The target is the large ribosomal subunit protein mL53 from Saccharomycetales.

Target sequence: MITKYFAKVSVSFNPLVAAAKPARVFLSNIPPKSRNASIALTQKILAPSSTEPSVISVTFKDGNVISLDPTQNSTVEVAEAFDRYSRVLKLKDDISEE

Starting nanobody, numbered sequentially along its chain: EVQLVESGGGTVQPGGSLRLSCEVSGTTSPNDLYGWDRQAPGKQRELVATIITPNIMAYADSVKGRFAISRDKDKNTVYLEMNNLKPEDTAVYYCDVVQLADDGDYDRASWGQGTQVTVSS

In silico complex, binder last:
């Protein structure tokens, strides 16, 4: 998973349920050295009684925010969605040097 | 090769609405990423909206809740619905496509000619 263009990551989920696997895998892919340095990470643990939806929200370095429901997406789909946008930003950075 | 032709720009009052269209022609792939950029005079180009997957779209923070991107695959057309327009939305709007290579080494981008949007009172 490409994390170079992440500025802020916010994850709200219940980590103890099976449906939270995509959120747990997503968090495990954020480099520990990037936490509290290049990536502001916030986690909110949802109680079993909570009615709040699970969400992964990434603020990219261009200020754009992509959010998705990790219980509605596979582990691969979560990583791919954020990687597609990182590739867009990488390509536009490369072009802007011209 | 992909060609993009924007239309639907114009002058509107603050609070008004416009729908931009982008006709797509040439060689395309199901994995192509379509989007809209804008550039105001004297400012850097900024991303406005992009389609990441059929269910996931990215928007600039300044346009969230006001703009919506969509694609009609049957018509090969990408749309940007702009609502509650503000003077700061005044810019040339460019349709773009990012063509992703399977190995990621040869990604390409293409743009249209741009369409002017002016929001003035």
């Amino acid at each position: 998973m490409i994390t170079k263009y992440f500025a802020k990551v916010s994850v709200s989920f219940n980590p103890l349920v099976a449906a939270a696997k995509p959120a747990r895998v997503f968090l495990s892919n954020i480099p520990p050295k990037s936490r509290n340095a290049s990536i502001a990470l916030t986690q909110k643990i949802l109680a079993p009684s909570s009615t709040e939806p699970s969400v992964i929200s990434v603020t990219f370095k261009d200020g754009n925010v992509i959010s998705l429901d990790p219980t509605q997406n596979s582990t691969v789909e979560v990583a791919e969605a954020f990687d597609r946008y990182s590739r867009v930003l990488k390509l536009k950075d490369d072009i802007s040097e011209e | 090769e992909v060609q993009l032709v924007e239309s639907g720009g114009g002058t509107v009052q603050p609070g008004g609405s416009l729908r931009l269209s982008c006709e797509v022609s040439g060689t395309t792939s199901p994995n192509d990423l379509y989007g809209w950029d804008r550039q105001a005079p004297g400012k850097q180009r900024e991303l406005v909206a992009t389609i990441i997957t059929p269910n996931i779209m990215a928007y600039a923070d300044s346009v969230k809740g006001r703009f919506a991107i969509s694609r009609d695959k049957d018509k090969n057309t990408v749309y940007l619905e702009m609502n509650n327009l503000k003077p700061e939305d005044t810019a040339v709007y460019y349709c773009d496509v990012v063509q992703l290579a399977d190995d990621g080494d040869y990604d390409r981008a293409s743009w249209g000619q741009g369409t002017q949007v002016t929001v003035s009172s």

All structures and binding effects described here are predicted by computation, and none has been measured.

What happens with D107E, which lengthens an acidic side chain in the binder's CDR3?

Result: predicted affinity decreases. Asp107 forms a salt bridge with the target's Arg87 and packs against its Leu91. Glutamate keeps the charge, but this variant cannot be placed on the target with confidence, so its contacts offer no explanation. Asp107 stays.

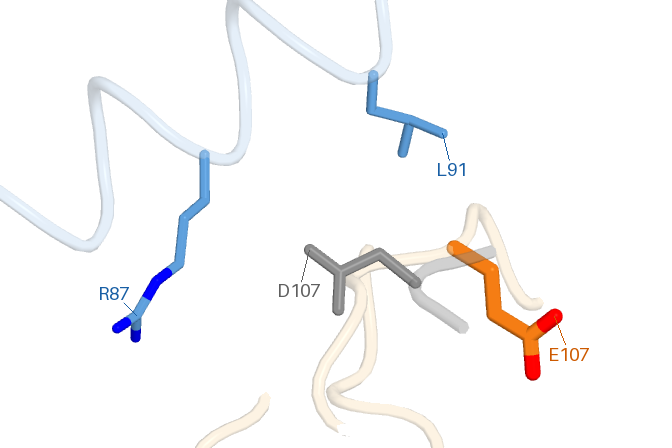
D107E beside the target's Arg87 and Leu91, with the old side chain in gray, the new one in orange and target residues in blue. In every panel, a dashed line is a polar contact in that particular model; the text counts only contacts that most of the models share.

How does the binder respond to G104P, a proline in CDR3?

Result: the modelled interface improves. Gly104 only grazes the target's Arg87, whereas Pro104 packs against it. The backbones of binder Leu47 and Tyr59 also gain hydrogen bonds to target Asn64 and Val65, respectively. Proline probably helps by adding contact surface and restraining the loop. This becomes the best design so far.

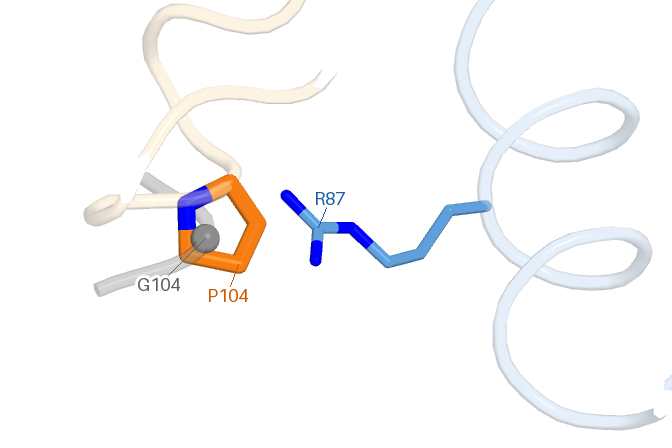
G104P and the target's Arg87.

What about T50G, which removes a side chain from CDR2?

Result: the substitution is predicted to impair binding. Thr50 rests against the target's Tyr85, and glycine makes no lasting contact in its place. Binder Val98 also loses its packing on target Leu91. The threonine seems to fill useful space beside the aromatic ring, and it is retained.

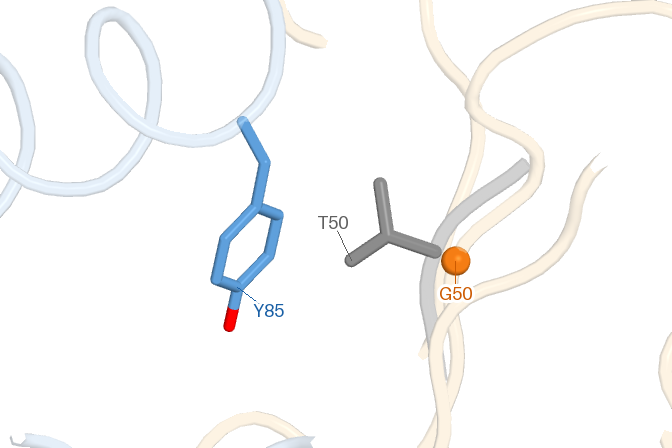
T50G and the target's Tyr85.

What does A58G do, further along CDR2?

Result: a predicted gain. Ala58 packs on the target's Ile66 and Tyr85, while Gly58 only brushes its Asn64, Val65 and Ile66. The backbones of binder Asn31 and Tyr59 gain hydrogen bonds to target Arg84 and Asn64, respectively. Binder Leu47 trades its hydrogen bond to Asn64 for packing there and leaves target Lys92, and binder Val98 comes away from target Leu91.

Removing the methyl group may let the binder's backbone settle better against the target's strand. A58G is carried forward.

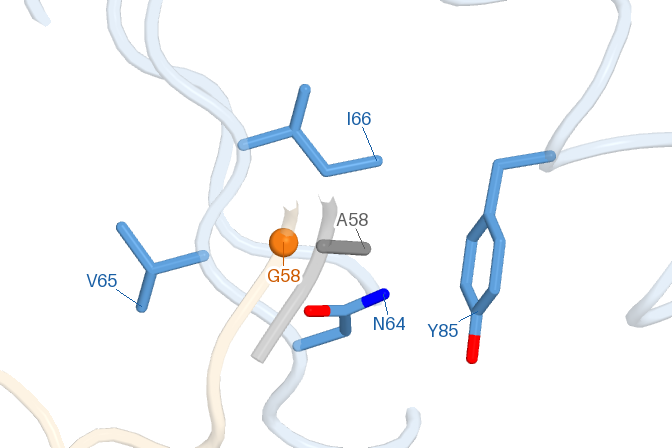
A58G with the target's Asn64, Val65, Ile66 and Tyr85.

What follows from pairing P30G in CDR1 with Y59R in CDR2?

Result: predicted affinity is essentially unchanged. Binder position 30 only skims the target's Arg84, whether proline or glycine. Arg59 keeps the hydrogen bonds that Tyr59 makes to target Asn64 and Val65, presumably because they come from the binder's backbone and do not require the ring. Neither substitution is kept.

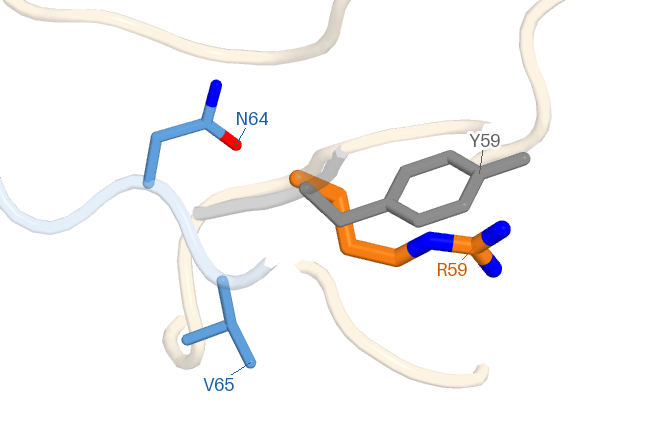
Y59R with the target's Asn64 and Val65.

Does P54R, a positive charge in CDR2, make a difference?

Result: the modelled interface is about as good as before. Neither proline nor arginine holds a consistent contact with the target here, so the new charge appears to have no partner. The binder keeps Pro54.

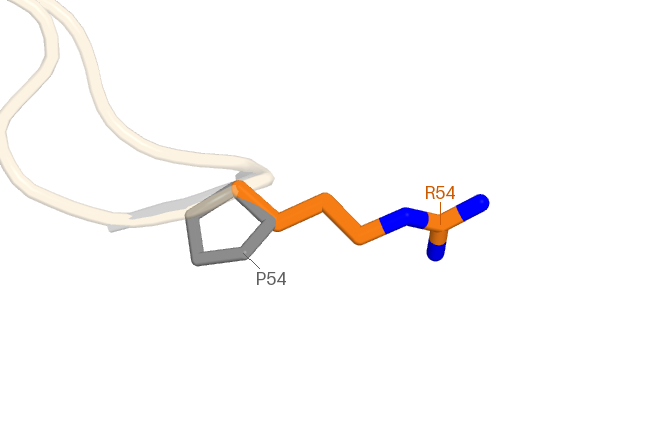
P54R, with no target residue near enough to be drawn.

How does D107E fare in a binder that now carries Pro104 and Gly58?

Result: predicted binding holds steady. Glu107 reproduces the aspartate's salt bridge with target Arg87 and its packing on target Leu91, although binder Pro104 slips off Arg87. The longer acid is tolerated this time, which suggests that its effect depends on the rest of the binder. With nothing gained, Asp107 remains.

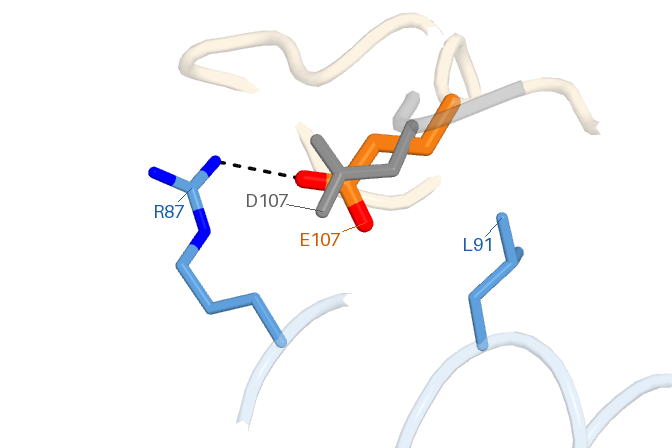
D107E with the target's Arg87 and Leu91.

What is the effect of A101D, an extra acid in CDR3?

Result: there is no clear predicted gain or loss. Binder Ala101 hydrogen bonds to the target's Arg87 through its backbone, and Asp101 does the same. The carboxylate forms no salt bridge, a reminder that a nearby opposite charge does not guarantee one. Ala101 stays.

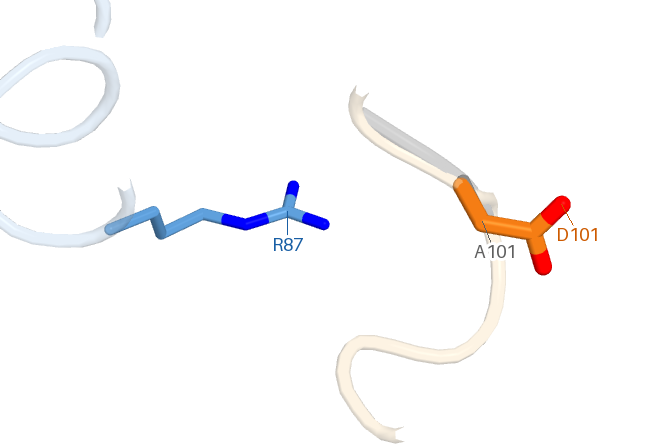
A101D and the target's Arg87.

What does T50G do now that binder position 58 is a glycine?

Result: the substitution is predicted to destabilize the complex. Packing on the target's Tyr85 disappears again, and this time binder Ile52 also loses its packing on target Arg84. Similar outcomes in both settings strengthen the inference that position 50 needs a side chain. The best design so far keeps Thr50.

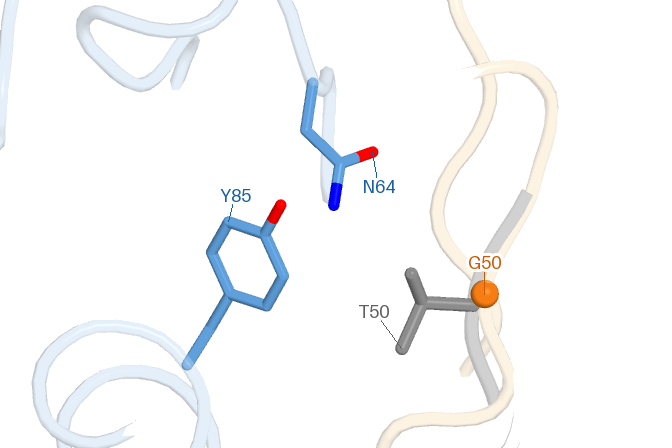
T50G with the target's Asn64 and Tyr85.

What happens when D32R in CDR1 is combined with I52D in CDR2?

Result: predicted affinity increases. Binder Ile52 packs among the target's Ile66, Ala81, Arg84 and Tyr85, with a backbone hydrogen bond to Arg84. Asp52 exchanges all that for a salt bridge with Arg84, which binder position 32 only grazes before and after. Binder Thr50 gains a hydrogen bond to target Asn64, Leu33 shifts from Arg84 to target Val88, and Asn31 loses its bond to Arg84.

The new charge pair is a plausible cause, but neither substitution is tested alone, so the credit cannot be divided. Both are carried forward.

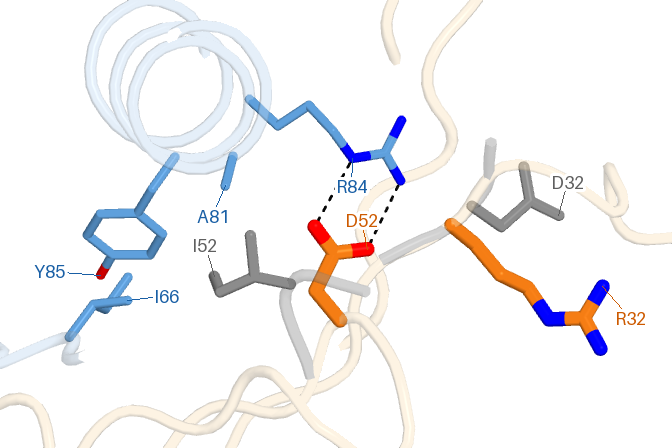
I52D and D32R with the target's Ile66, Ala81, Arg84 and Tyr85.

How does A109I, a larger hydrophobic side chain in CDR3, play out?

Result: predicted affinity stays about level. Ala109 hardly reaches the target's Leu91 and Ile95, while Ile109 packs on its Leu91 and Lys92. Meanwhile, binder Asp96 loses its salt bridge with Lys92 and binder Trp111 loses contact with Ile95. These effects may cancel, and the substitution is not adopted.

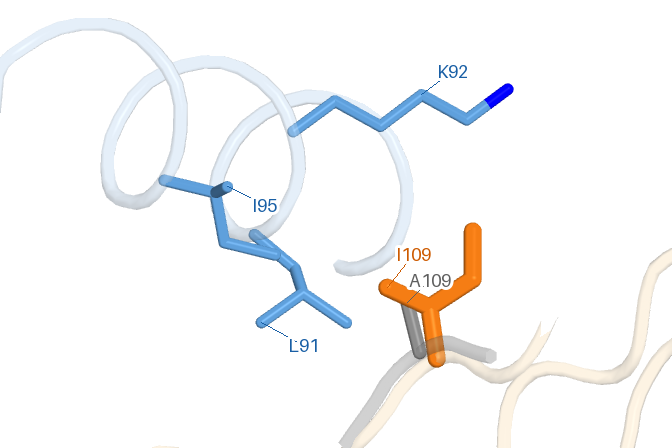
A109I with the target's Leu91, Lys92 and Ile95.

What comes of L100Q, which puts a polar amide in CDR3?

Result: the modelled interface deteriorates. Binder Leu100 packs on the target's Arg84 and Arg87, whose long side chains offer nonpolar surface as well as charge. With Gln100, the binder adopts a different pose and the residue makes only glancing contact with Arg87. Losing that packing may unsettle the loop in this setting. Leu100 stays.

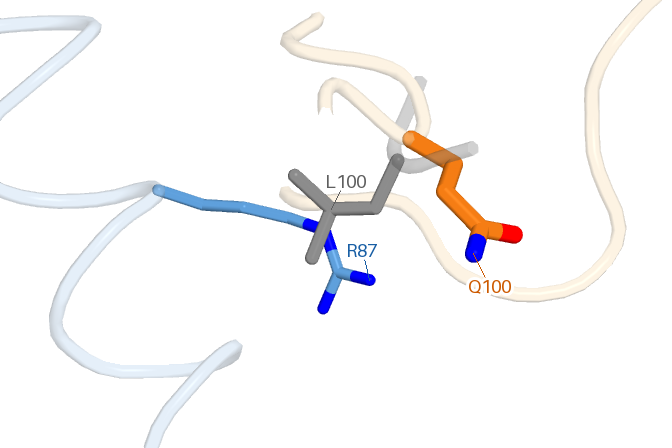
L100Q and the target's Arg87, with the two designs superimposed.

What changes with D96Y, an aromatic ring in place of an acid at the base of CDR3?

Result: predicted binding is much the same. Binder Asp96 forms a salt bridge with the target's Lys92, whereas Tyr96 hydrogen bonds to that lysine and packs against it. Asp37 in the binder's framework takes over the salt bridge, which probably compensates. The best design so far is unchanged.

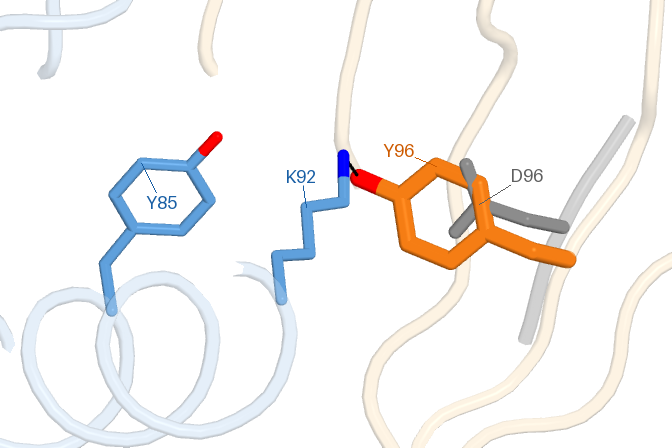
D96Y with the target's Tyr85 and Lys92.

How does the binder take L33Q in CDR1 together with D96R in CDR3?

Result: a large predicted loss. Binder Leu33 packs on the target's Val88 and Asp96 pairs with its Lys92, but the variant has no reliable docking position. Glutamine may suit the nonpolar valine poorly, and arginine would bring a positive charge up to the lysine. Either or both could be responsible, and both are dropped.

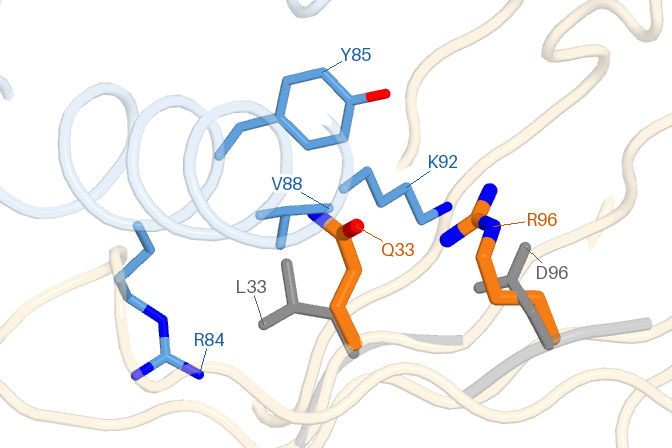
L33Q and D96R overlaid on the earlier design's pose, with the target's Arg84, Tyr85, Val88 and Lys92.

What about L100E, which places an acid beside the target's arginines?

Result: predicted affinity decreases sharply. Binder Glu100 does form a salt bridge with target Arg87, but the pose changes and the leucine's packing on Arg84 and Arg87 is gone. As with glutamine, losing that snug fit may be the problem, and a charge pair does not make up for it. Leu100 is retained.

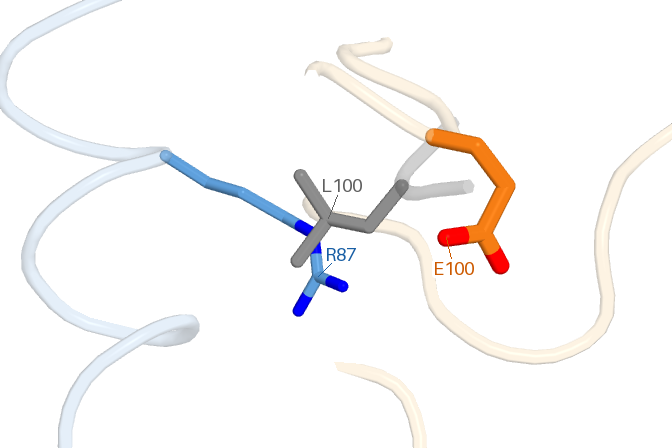
L100E and the target's Arg87, with the two designs superimposed.

What does D107Y do in CDR3?

Result: it is predicted to impair binding severely. Tyrosine cannot replace the salt bridge between binder Asp107 and target Arg87, and its ring may be too bulky beside target Leu91. The variant's placement is too uncertain to confirm either idea, though both fit the earlier tolerance of glutamate on one background. Asp107 stays.

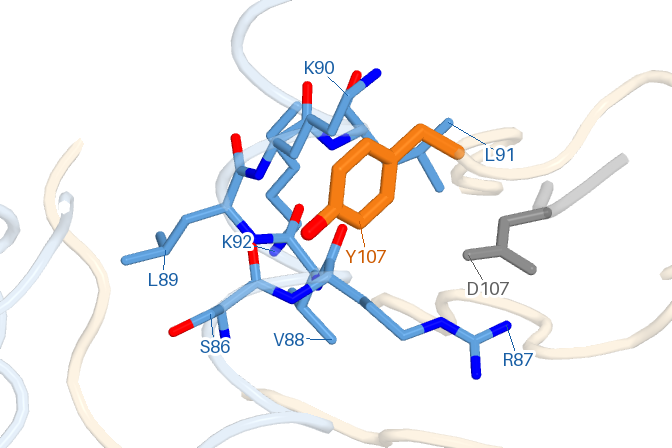
D107Y overlaid on the earlier design's pose, with the target's stretch from Ser86 to Lys92.

How does Y59I in CDR2 turn out?

Result: the modelled interface deteriorates greatly. The backbone hydrogen bonds from binder Tyr59 to target Asn64 and Val65 vanish, and Ile59 only brushes target Gly63 and Asn64. Arginine preserved those bonds earlier, so the ring itself seems dispensable. Isoleucine branches right next to the backbone, which may disturb its fit against the target's strand. Tyr59 is kept.

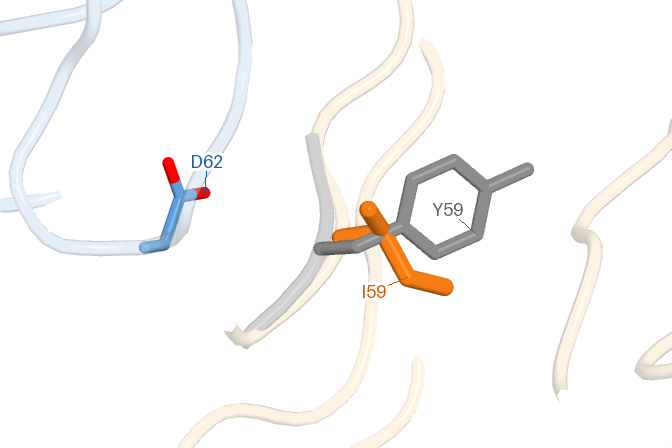
Y59I and the target's Asp62, with the two designs superimposed.

What happens when L100Q and A109I are made together in CDR3?

Result: the pair is predicted to stabilize the complex. Binder Gln100 now packs on target Arg84 and Arg87, as leucine did, and adds a hydrogen bond to the backbone of Arg84. Ile109 packs on target Leu91, which alanine scarcely reached. Binder Leu33 regains contact with Arg84, while the Asp96 salt bridge to target Lys92 and the Trp111 contact with target Ile95 are lost.

On this same background, L100Q alone gives a predicted loss and A109I alone makes little difference, so the benefit belongs to the combination. Perhaps the isoleucine holds CDR3 where glutamine can both pack and hydrogen bond. Both are kept.

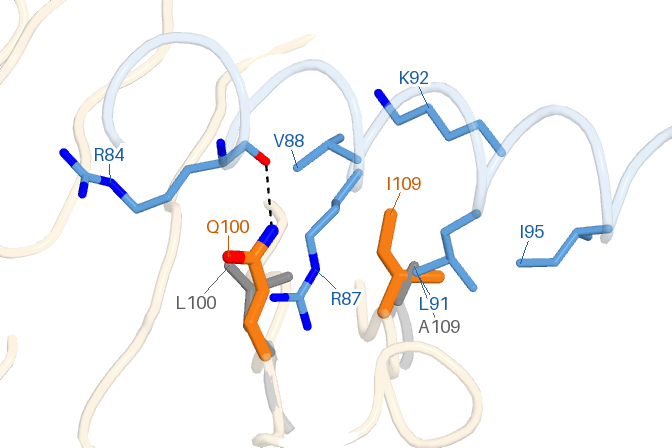
L100Q and A109I with the target's Arg84, Arg87, Val88, Leu91, Lys92 and Ile95.

That design is the best overall, carrying D32R, I52D, A58G, L100Q, G104P and A109I. Its interface is modelled with confidence, and it is predicted to bind far better than the starting nanobody.

Final sequence: EVQLVESGGGTVQPGGSLRLSCEVSGTTSPNRLYGWDRQAPGKQRELVATIDTPNIMGYADSVKGRFAISRDKDKNTVYLEMNNLKPEDTAVYYCDVVQQADDPDYDRISWGQGTQVTVSS

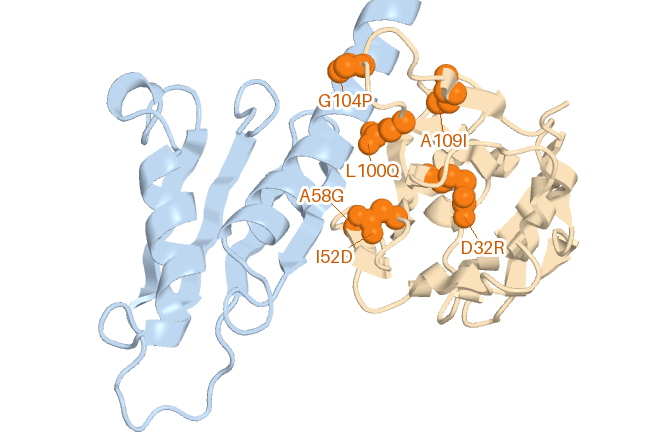
The whole final complex, with the target in pale blue, the binder in pale orange and the side chains that differ from the start as orange spheres.

The predictions favor a binder that meets the target's helical Arg84 and Arg87 with both charge and packing. Acids at binder positions 52 and 107 supply the salt bridges, while Pro104 and Gln100 lie against the arginine side chains, the glutamine paying off only alongside Ile109. The rest of that helix face suits nonpolar contact: binder Leu33 and Val98 on target Val88, Ile109 on target Leu91, and Leu33 and Thr50 on target Tyr85. Contacts with the target's Lys92 and Ile95 appear expendable.

At the target's Asn64 and Val65, the predictions favor hydrogen bonds from the backbone of binder position 59, with tyrosine or arginine there, glycine at 58 and threonine at 50. They argue against glycine at binder position 50, isoleucine at 59, glutamate at 100, tyrosine at 107, and glutamine at 33 combined with arginine at 96. An added charge looks useful only where it finds a partner without disturbing the pose.